Scientist: The target is a Fis family transcriptional regulator from Burkholderia: MSGNRRKPGRKPLSKSELLPLPSARVRAMSLENHLAFAALNAGAGDHVQISRLLRMVYLAWYLRDASPAVETELFRQGERALQSCIERSVASREWVLEVNEQDIVGQILSLHDGQLAVVPAHRYLRAWEQLKVFLKSDRASVVDS

The starting antibody Fv, numbered sequentially along each chain, is: VH: QVQLQESGPGLVKPSETLSLTCTVSGFPISFYNWHWVRQAPGKGLEWLGVIMKFGGTSYNTPFTSRLTISVDTSKNQFSLKLSSVTAADTAVYYCARRTPSGSLHWGQGTLVTVSS VL: EIVLTQSPDFQSVTPKEKVTITCRASQSVGKYLHWYQQKPDQSPKLLIKHATTLESGIPSRFSGSGSGTDFTLTINSLEAEDAATYYCQQSETLPRTFGQGTKLEIK

A model of the two together, with the target as the first chain:
């Protein structure tokens, strides 16, 4: 039904866009995030796991209205924790989160699991579009205001 | 300490491609924004482009058809290629890192002369 | 693109005097305006970041003020070593842009 394609501007949401993400998809995304976290905790990761977790932190920021209110500082701390891991890897050749960093990133990971469980599909797609815009900008952080 | 060092040929013939490399020491190249800026002799500073932390690029409008910025993670380097150069491309070329404030931390600069 | 216009283009100044350099943006850059000092044959050196914050290691005679479109760099007691060209730069939007520069000489 390609002739029914919507135009930019105010467009109606389809029934599927109003529903939460499919449970199987939520579980798959959560598993990938948790595996990346475990790899970095064990020193078995690399830049791929960092990239996954940074995008998770940024998506959690864009979806912050779909979860309990948290201080914006939590997201800055999560981004800083992952950046510190990157910086240490230059000298150590190891991609491992320190204990305090594990706590911060773990909090955001748990928050994001909650967001994925309840967010309507259109909200998730919007957050993803916001992330793509950020990735094309010269901003250092999504939480700069 | 973070250090940025530009390298490449100091002389490039017209119509050829100018190729420069910025070697980053003391700081990881992955997941940060890296810039190129140039300055023609006796002139002001001109921003060329940036490669973003996840690999996206943005180039200043006059250079969009000629400029390529890329990263080599294994060597902790990023590079500039500027094709079809003319004498107007003679300049000191600087690499730079975006700092958290949005300012730039500059390399030492390297002069590139475009001449026959 | 955001145009940055500095004033003056050139100034000859007696040591110990106060120097004021302005930078005007064609549209708001918020606080994403930075000041650099460049001496002959050297790379630019950051003086003031985020409009008002003095970079570590920069003498306290340097200060920055402003937000939005109008910014000022002040040198409160000029030293001979401050003879240089000064640039403002905005980082609010791409492409990044620089002012045309202000050259300071010592009388």
């Amino acid at each position: 039904m390609s002739g029914n394609r919507r135009k930019p501007g105010r467009k109606p949401l389809s029934k599927s866009e109003l529903l939460p993400l499919p449970s199987a998809r939520v579980r798959a995304m959560s598993l990938e995030n948790h595996l990346a976290f475990a790899a970095l905790n064990a020193g078995a990761g690399d830049h791929v796991q960092i990239s996954r977790l940074l995008r998770m932190v940024y998506l959690a920021w864009y979806l912050r209205d779909a979860s309990p209110a948290v201080e914006t500082e939590l997201f800055r701390q999560g981004e800083r924790a992952l950046q510190s891991c990157i910086e240490r890897s230059v000298a150590s050749r190891e991609w491992v989160l320190e204990v305090n960093e594990q706590d911060i990133v773990g909090q955001i990971l748990s928050l994001h699991d909650g967001q994925l469980a309840v967010v309507p599909a259109h909200r998730y797609l919007r957050a993803w579009e916001q992330l793509k815009v950020f990735l094309k900008s010269d901003r250092a952080s999504v939480v700069d205001s | 300490q973070v250090q940025l060092q530009e390298s490449g040929p100091g002389l490039v013939k017209p119509s050829e491609t100018l190729s420069l490399t910025c070697t980053v020491s003391g700081f990881p190249i992955s997941f940060y924004n890296w810039h190129w800026v140039r300055q023609a002799p006796g002139k002001g500073l001109e921003w060329l482009g940036v490669i973003m932390k996840f690999g996206g690029t943005s180039y200043n409008t006059p250079f969009t058809s000629r400029l390529t910025i890329s990263v080599d993670t294994s060597k902790n380097q990023f590079s500039l290629k500027l094709s079809s150069v003319t004498a107007a491309d003679t300049a000191v070329y600087y690499c730079a890192r975006r700092t958290p404030s949005g300012s730039l931390h500059w390399g030492q600069g390297t002069l590139v002369t475009v001449s026959s | 693109e955001i145009v940055l216009t500095q004033s003056p283009d050139f100034q000859s100044v007696t040591p110990k005097e106060k120097v004021t350099i302005t930078c005007r943006a064609s549209q708001s850059v918020g606080k994403y305006l930075h000041w650099y000092q460049q001496k002959p044959d050297q790379s630019p050196k950051l003086l003031i970041k985020h409009a008002t914050t003095l970079e570590s290691g920069i003498p306290s005679r340097f200060s920055g003020s402003g937000s939005g479109t109008d910014f000022t760099l002040t040198i409160n007691s000029l030293e001979a070593e401050d003879a240089a060209t000064y640039y403002c730069q905005q980082s609010e939007t791409l492409p990044r842009t620089f002012g045309q520069g202000t050259k300071l000489e010592i009388k």

Colleague: All structures and binding effects here are computed predictions, not measurements.

Scientist: What does L to V at light-chain position 94 do?

Colleague: It ranks worse. Leucine rests against target D138, and the shorter valine may not reach, though this candidate has no reliable pose to check.

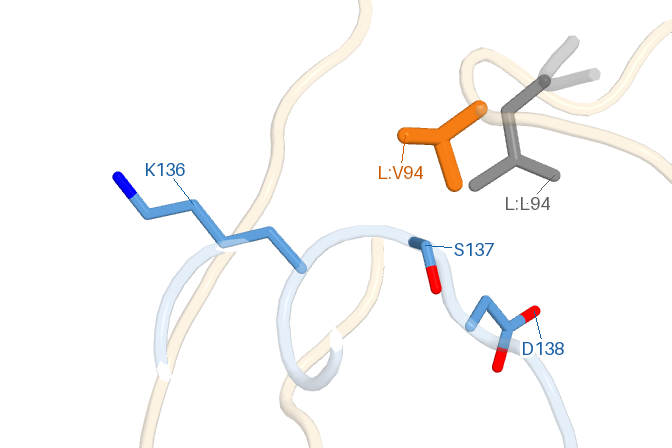
L to V at light-chain 94 near target K136, S137 and D138, with the old side chain gray, the new orange and the target blue. Here and below, any dashes link polar atoms that lie close in one sampled model; the discussion ignores those that don't recur across predictions.

Scientist: And heavy-chain F to L at position 54, with P to V at 100?

Colleague: The ranking is essentially unchanged. Leucine keeps phenylalanine's contacts with target S51 and L135 but loses target L54 and Y58, so a smaller hydrophobe may suffice. Neither residue at 100 steadily touches the target. The parent sequence stays.

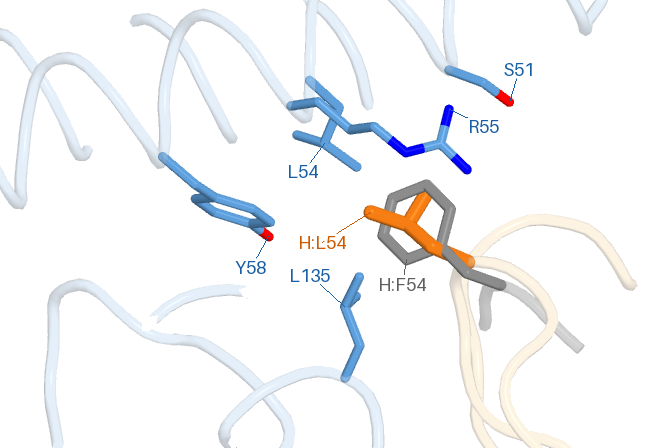
F to L at heavy-chain 54, with target S51, L54, Y58 and L135.

Scientist: What about P to Y at heavy-chain position 28?

Colleague: That ranks better and becomes the parent sequence. Proline in this CDR-H1 position lies against target I86 and V90. Tyrosine keeps both, reaches target S89 and W95, and hydrogen-bonds to the S89 backbone. Its large ring probably covers this mostly hydrophobic patch more fully.

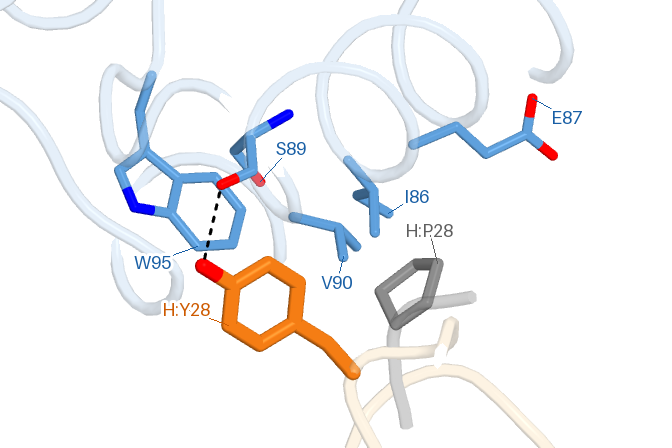
P to Y at heavy-chain 28, with target I86, S89, V90 and W95.

Scientist: Suppose we combine K to M at heavy-chain position 53 with R to N at light-chain position 96?

Colleague: Binding is far less likely, by the model, and no dependable pose emerges. The lysine hydrogen-bonds to target Y58 and the A140 backbone, while the arginine forms a salt bridge with target D138. Methionine cannot donate those bonds and asparagine has no charge, so either loss could matter.

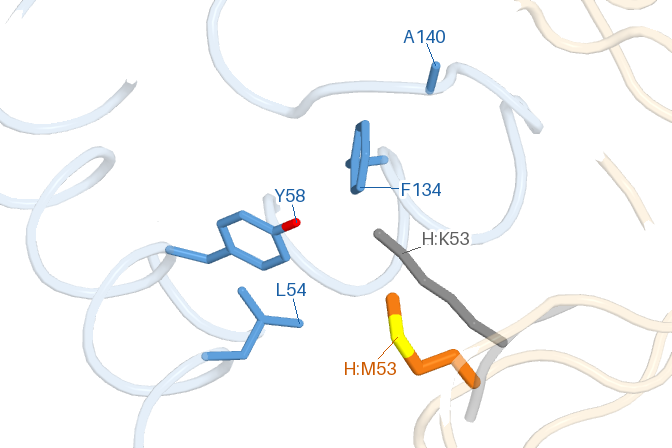
K to M at heavy-chain 53, with target Y58 and A140.

Scientist: How about R to S at heavy-chain position 98, with L to V at light-chain position 94?

Colleague: It ranks far worse, with no trustworthy pose. Heavy-chain R98 lies along target D138 to A140, engaging both the charge and backbone of D138. Serine lacks that reach, but the valine already hurts alone, so serine's share is unclear.

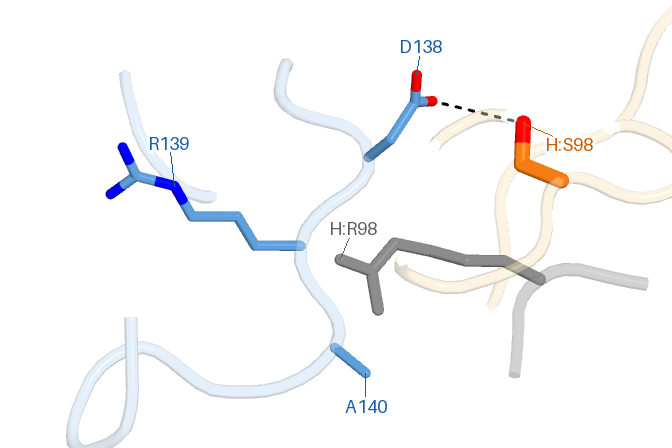
R to S at heavy-chain 98, with target D138, R139 and A140.

Scientist: And heavy-chain Y to F at position 28, with F to Y at 54?

Colleague: This candidate ranks far worse and cannot be placed reliably. Position 28 loses the hydroxyl available to bond with target S89, while 54 gains one beside target L54 and L135. Burying a polar group among leucines may be costly, but the effects aren't separated.

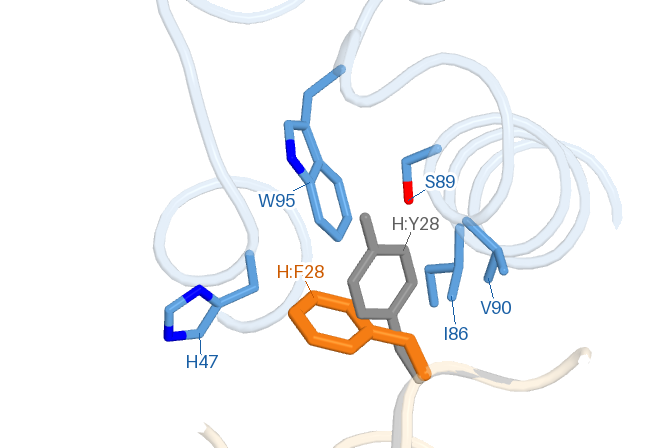
Y to F at heavy-chain 28, with target S89, V90 and W95.

Scientist: What if R to S at heavy-chain position 98 accompanies Y to R at light-chain position 32?

Colleague: It ranks about level, so neither is kept. Serine only grazes target D138. The new arginine lies against target R139, trading tyrosine's hydrogen bond for a nearby like charge. Both look unfavorable, so the contacts don't explain the result.

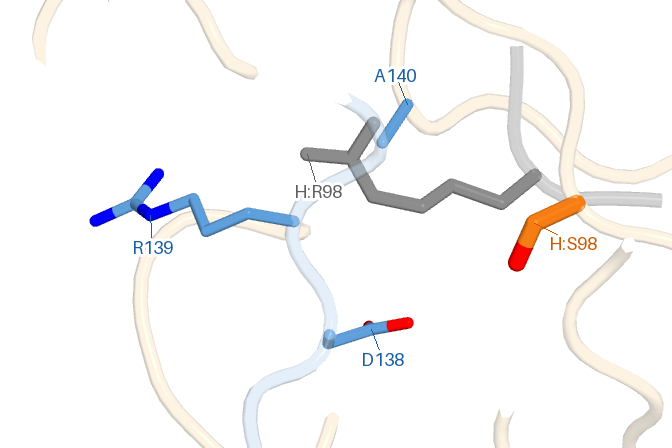
R to S at heavy-chain 98, beside target D138 to A140.

Scientist: What does G to D at heavy-chain position 102 do?

Colleague: The ranking hardly moves, and the parent sequence stays. Glycine has no steady contact, whereas aspartate hydrogen-bonds to the target A140 backbone. Target R139 gains bonds too, but heavy-chain Y28 loses packing against target S89 and V90, perhaps offsetting them.

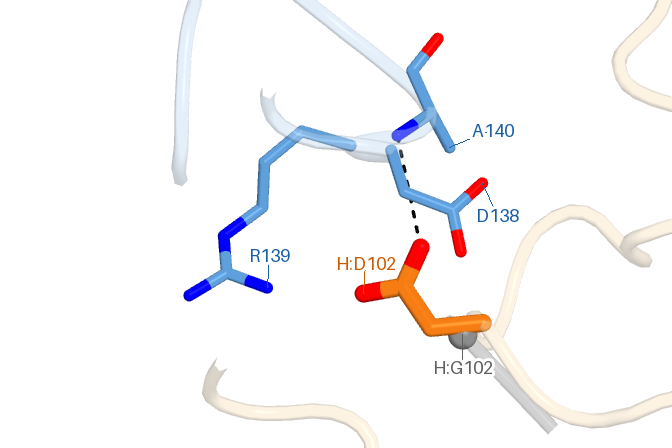
G to D at heavy-chain 102, with target D138, R139 and A140.

Scientist: And that same mutation with P to E at heavy-chain position 100?

Colleague: The pair ranks far better, and both enter the parent sequence. Aspartate again bonds to target A140, despite sitting near the negative target D144. Glutamate, like proline, brushes A140, and also skims target Q83. These modest contacts don't explain so large a gain. Since aspartate alone changes little, glutamate or the combination seems responsible, perhaps by reshaping CDR-H3.

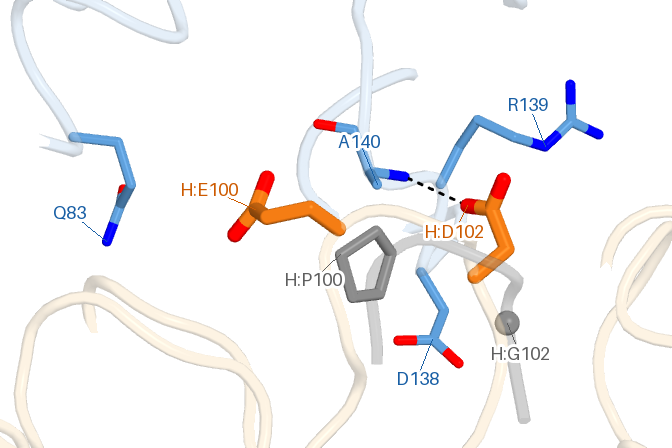
P to E at heavy-chain 100 and G to D at 102, with target Q83 and A140.

Scientist: What about light-chain Y to G at position 32, with L to Y at 94?

Colleague: By the model, that is far less likely to bind, and its pose is uncertain. Glycine removes a side chain that packs and hydrogen-bonds with target R139 and D144. Tyrosine at 94 may crowd target D138, where leucine fits. Either could be responsible.

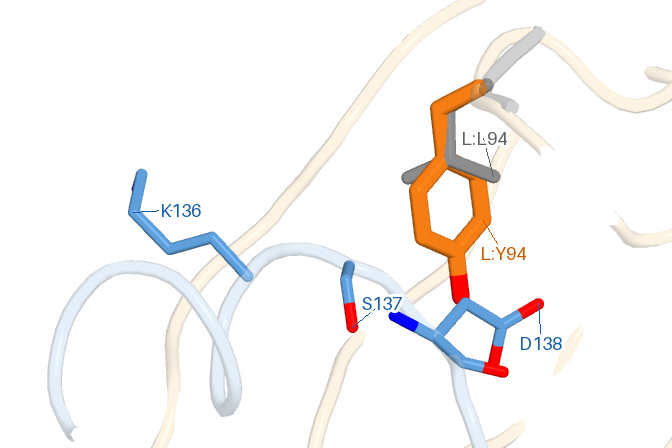
L to Y at light-chain 94, laid onto the parent's pose, with target K136, S137 and D138.

Scientist: And heavy-chain Y to P at position 28, with R to T at 98?

Colleague: They rank far worse. Proline only skims target I86 and S89, giving up tyrosine's backbone bond and its packing against V90 and W95. Threonine hydrogen-bonds to target D138 but cannot replace arginine's salt bridge. Both sites plausibly contribute.

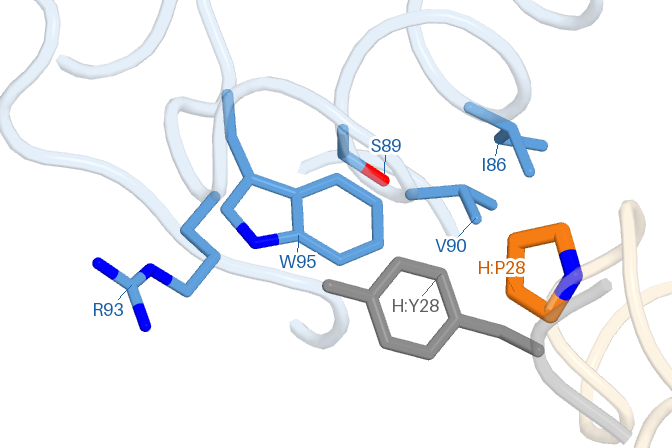
Y to P at heavy-chain 28, with target I86, S89, V90 and W95.

Scientist: How does F to E at heavy-chain position 31 fare with E to A at light-chain position 92?

Colleague: It ranks better and becomes the parent sequence. The new glutamate keeps phenylalanine's contacts with target I86 and W95 but loses H47, I50 and L54. Alanine gives up a salt bridge to target R139 while retaining the backbone bond. Those losses don't explain an improvement, though elsewhere heavy-chain F54 gains target Y58, and heavy-chain D102 is no longer close to target D144. Neither mutation can be credited alone.

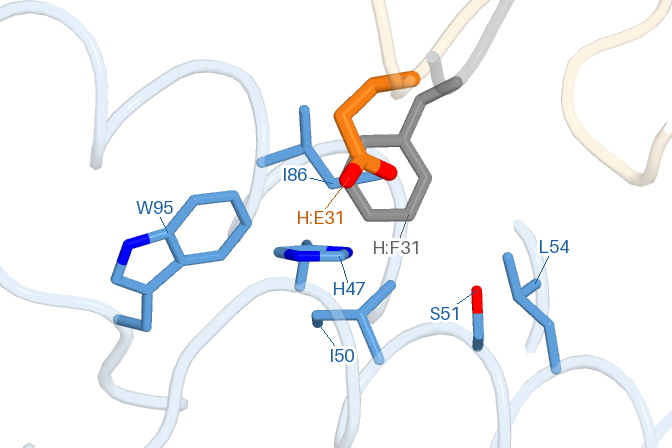
F to E at heavy-chain 31, with target H47, I50, L54, I86 and W95.

Scientist: What of N to M at heavy-chain position 33?

Colleague: It ranks far worse, leaving no reliable pose. Asparagine hydrogen-bonds to target D138. Methionine is longer and nonpolar, so it probably deprives that carboxylate of a partner.

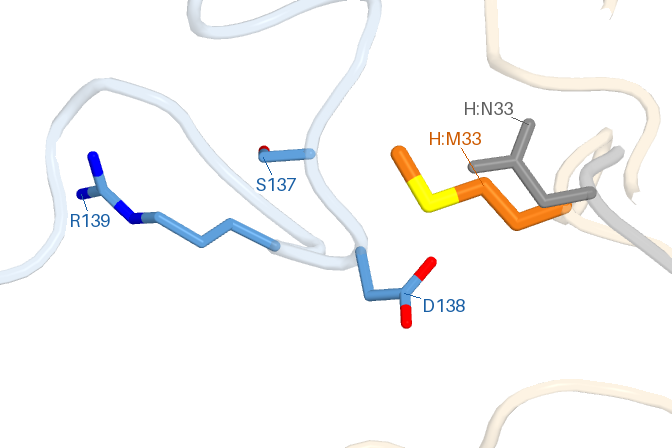
N to M at heavy-chain 33, with target S137, D138 and R139.

Scientist: And heavy-chain E to F at position 31, with M to K at 52?

Colleague: The model makes binding far less likely. Phenylalanine recovers target H47, I50 and L54, while heavy-chain F54 loses target R55 and Y58. Lysine touches target K136 as methionine does and adds a bond to its backbone, but may bring charge repulsion. The cause isn't isolated.

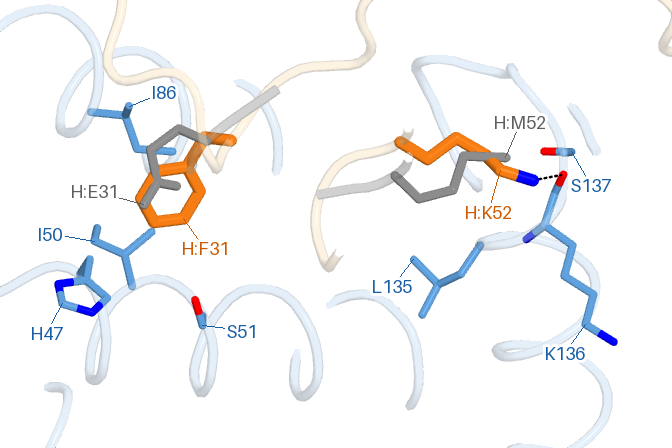
E to F at heavy-chain 31 and M to K at 52, with target H47, I50, I86 and K136.

Scientist: What about R to L at heavy-chain position 98?

Colleague: That ranks far worse. Leucine still lies along target D138 to A140 but loses arginine's bond to the R139 backbone, and heavy-chain Y28 loses its hold on target S89. Hydrophobic packing apparently cannot replace arginine's polar end in this parent sequence.

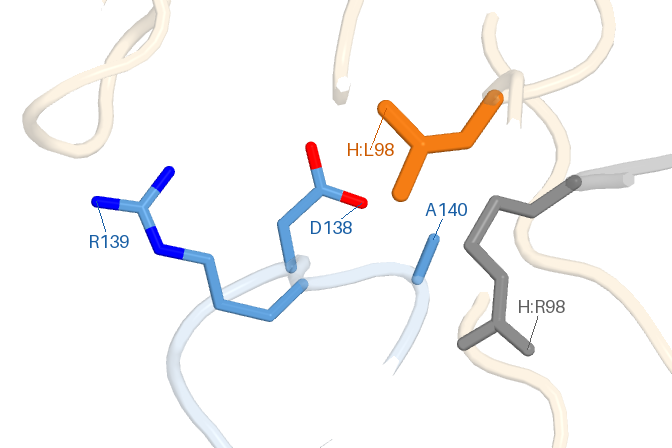
R to L at heavy-chain 98, with target D138, R139 and A140.

Scientist: And heavy-chain G to V at position 26, with E to Q at 100?

Colleague: The candidate ranks far worse. Valine presses against target V90, which glycine only grazes, and glutamine adds a hydrogen bond to the existing contact with target Q83. These gains don't explain the drop; glycine's flexibility or glutamate's charge may matter.

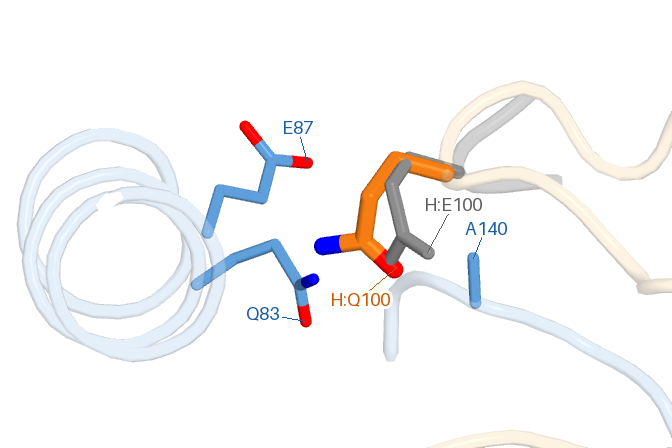
E to Q at heavy-chain 100, with target Q83, E87 and A140.

Scientist: Which sequence ranks best overall?

Colleague: The one carrying heavy-chain Y28, E31, E100 and D102 with light-chain A92. It ranks far better than the start and has a confidently predicted interface: VH: QVQLQESGPGLVKPSETLSLTCTVSGFYISEYNWHWVRQAPGKGLEWLGVIMKFGGTSYNTPFTSRLTISVDTSKNQFSLKLSSVTAADTAVYYCARRTESDSLHWGQGTLVTVSS VL: EIVLTQSPDFQSVTPKEKVTITCRASQSVGKYLHWYQQKPDQSPKLLIKHATTLESGIPSRFSGSGSGTDFTLTINSLEAEDAATYYCQQSATLPRTFGQGTKLEIK

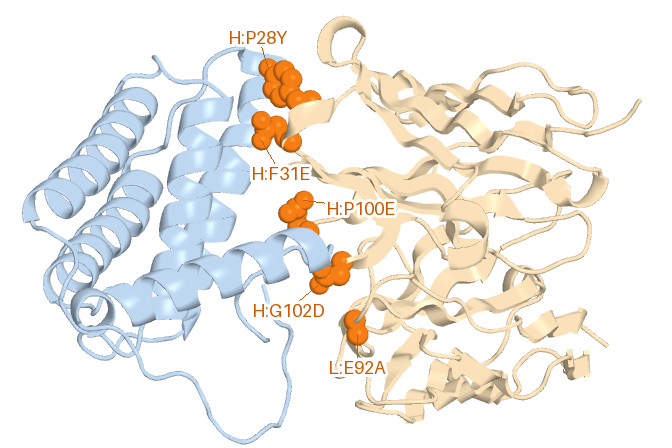
The final complex, with the target pale blue, the binder pale orange and side chains differing from the start as orange spheres.

Scientist: So what does this target want from a binder?

Colleague: The predictions favor surrounding target D138 with hydrogen-bond donors and positive charge, from heavy-chain N33, H35 and R98 and light-chain R96, with light-chain L94 packed alongside. Against the helices, they favor tyrosine at heavy-chain 28 and a hydrophobe at heavy-chain 54. Acidic residues at heavy-chain 100 and 102 are favored together, as is heavy-chain E31 with light-chain A92. They argue against nonpolar replacements at heavy-chain 33 or 98, against shortening light-chain L94, and against assuming that extra contacts make a better design.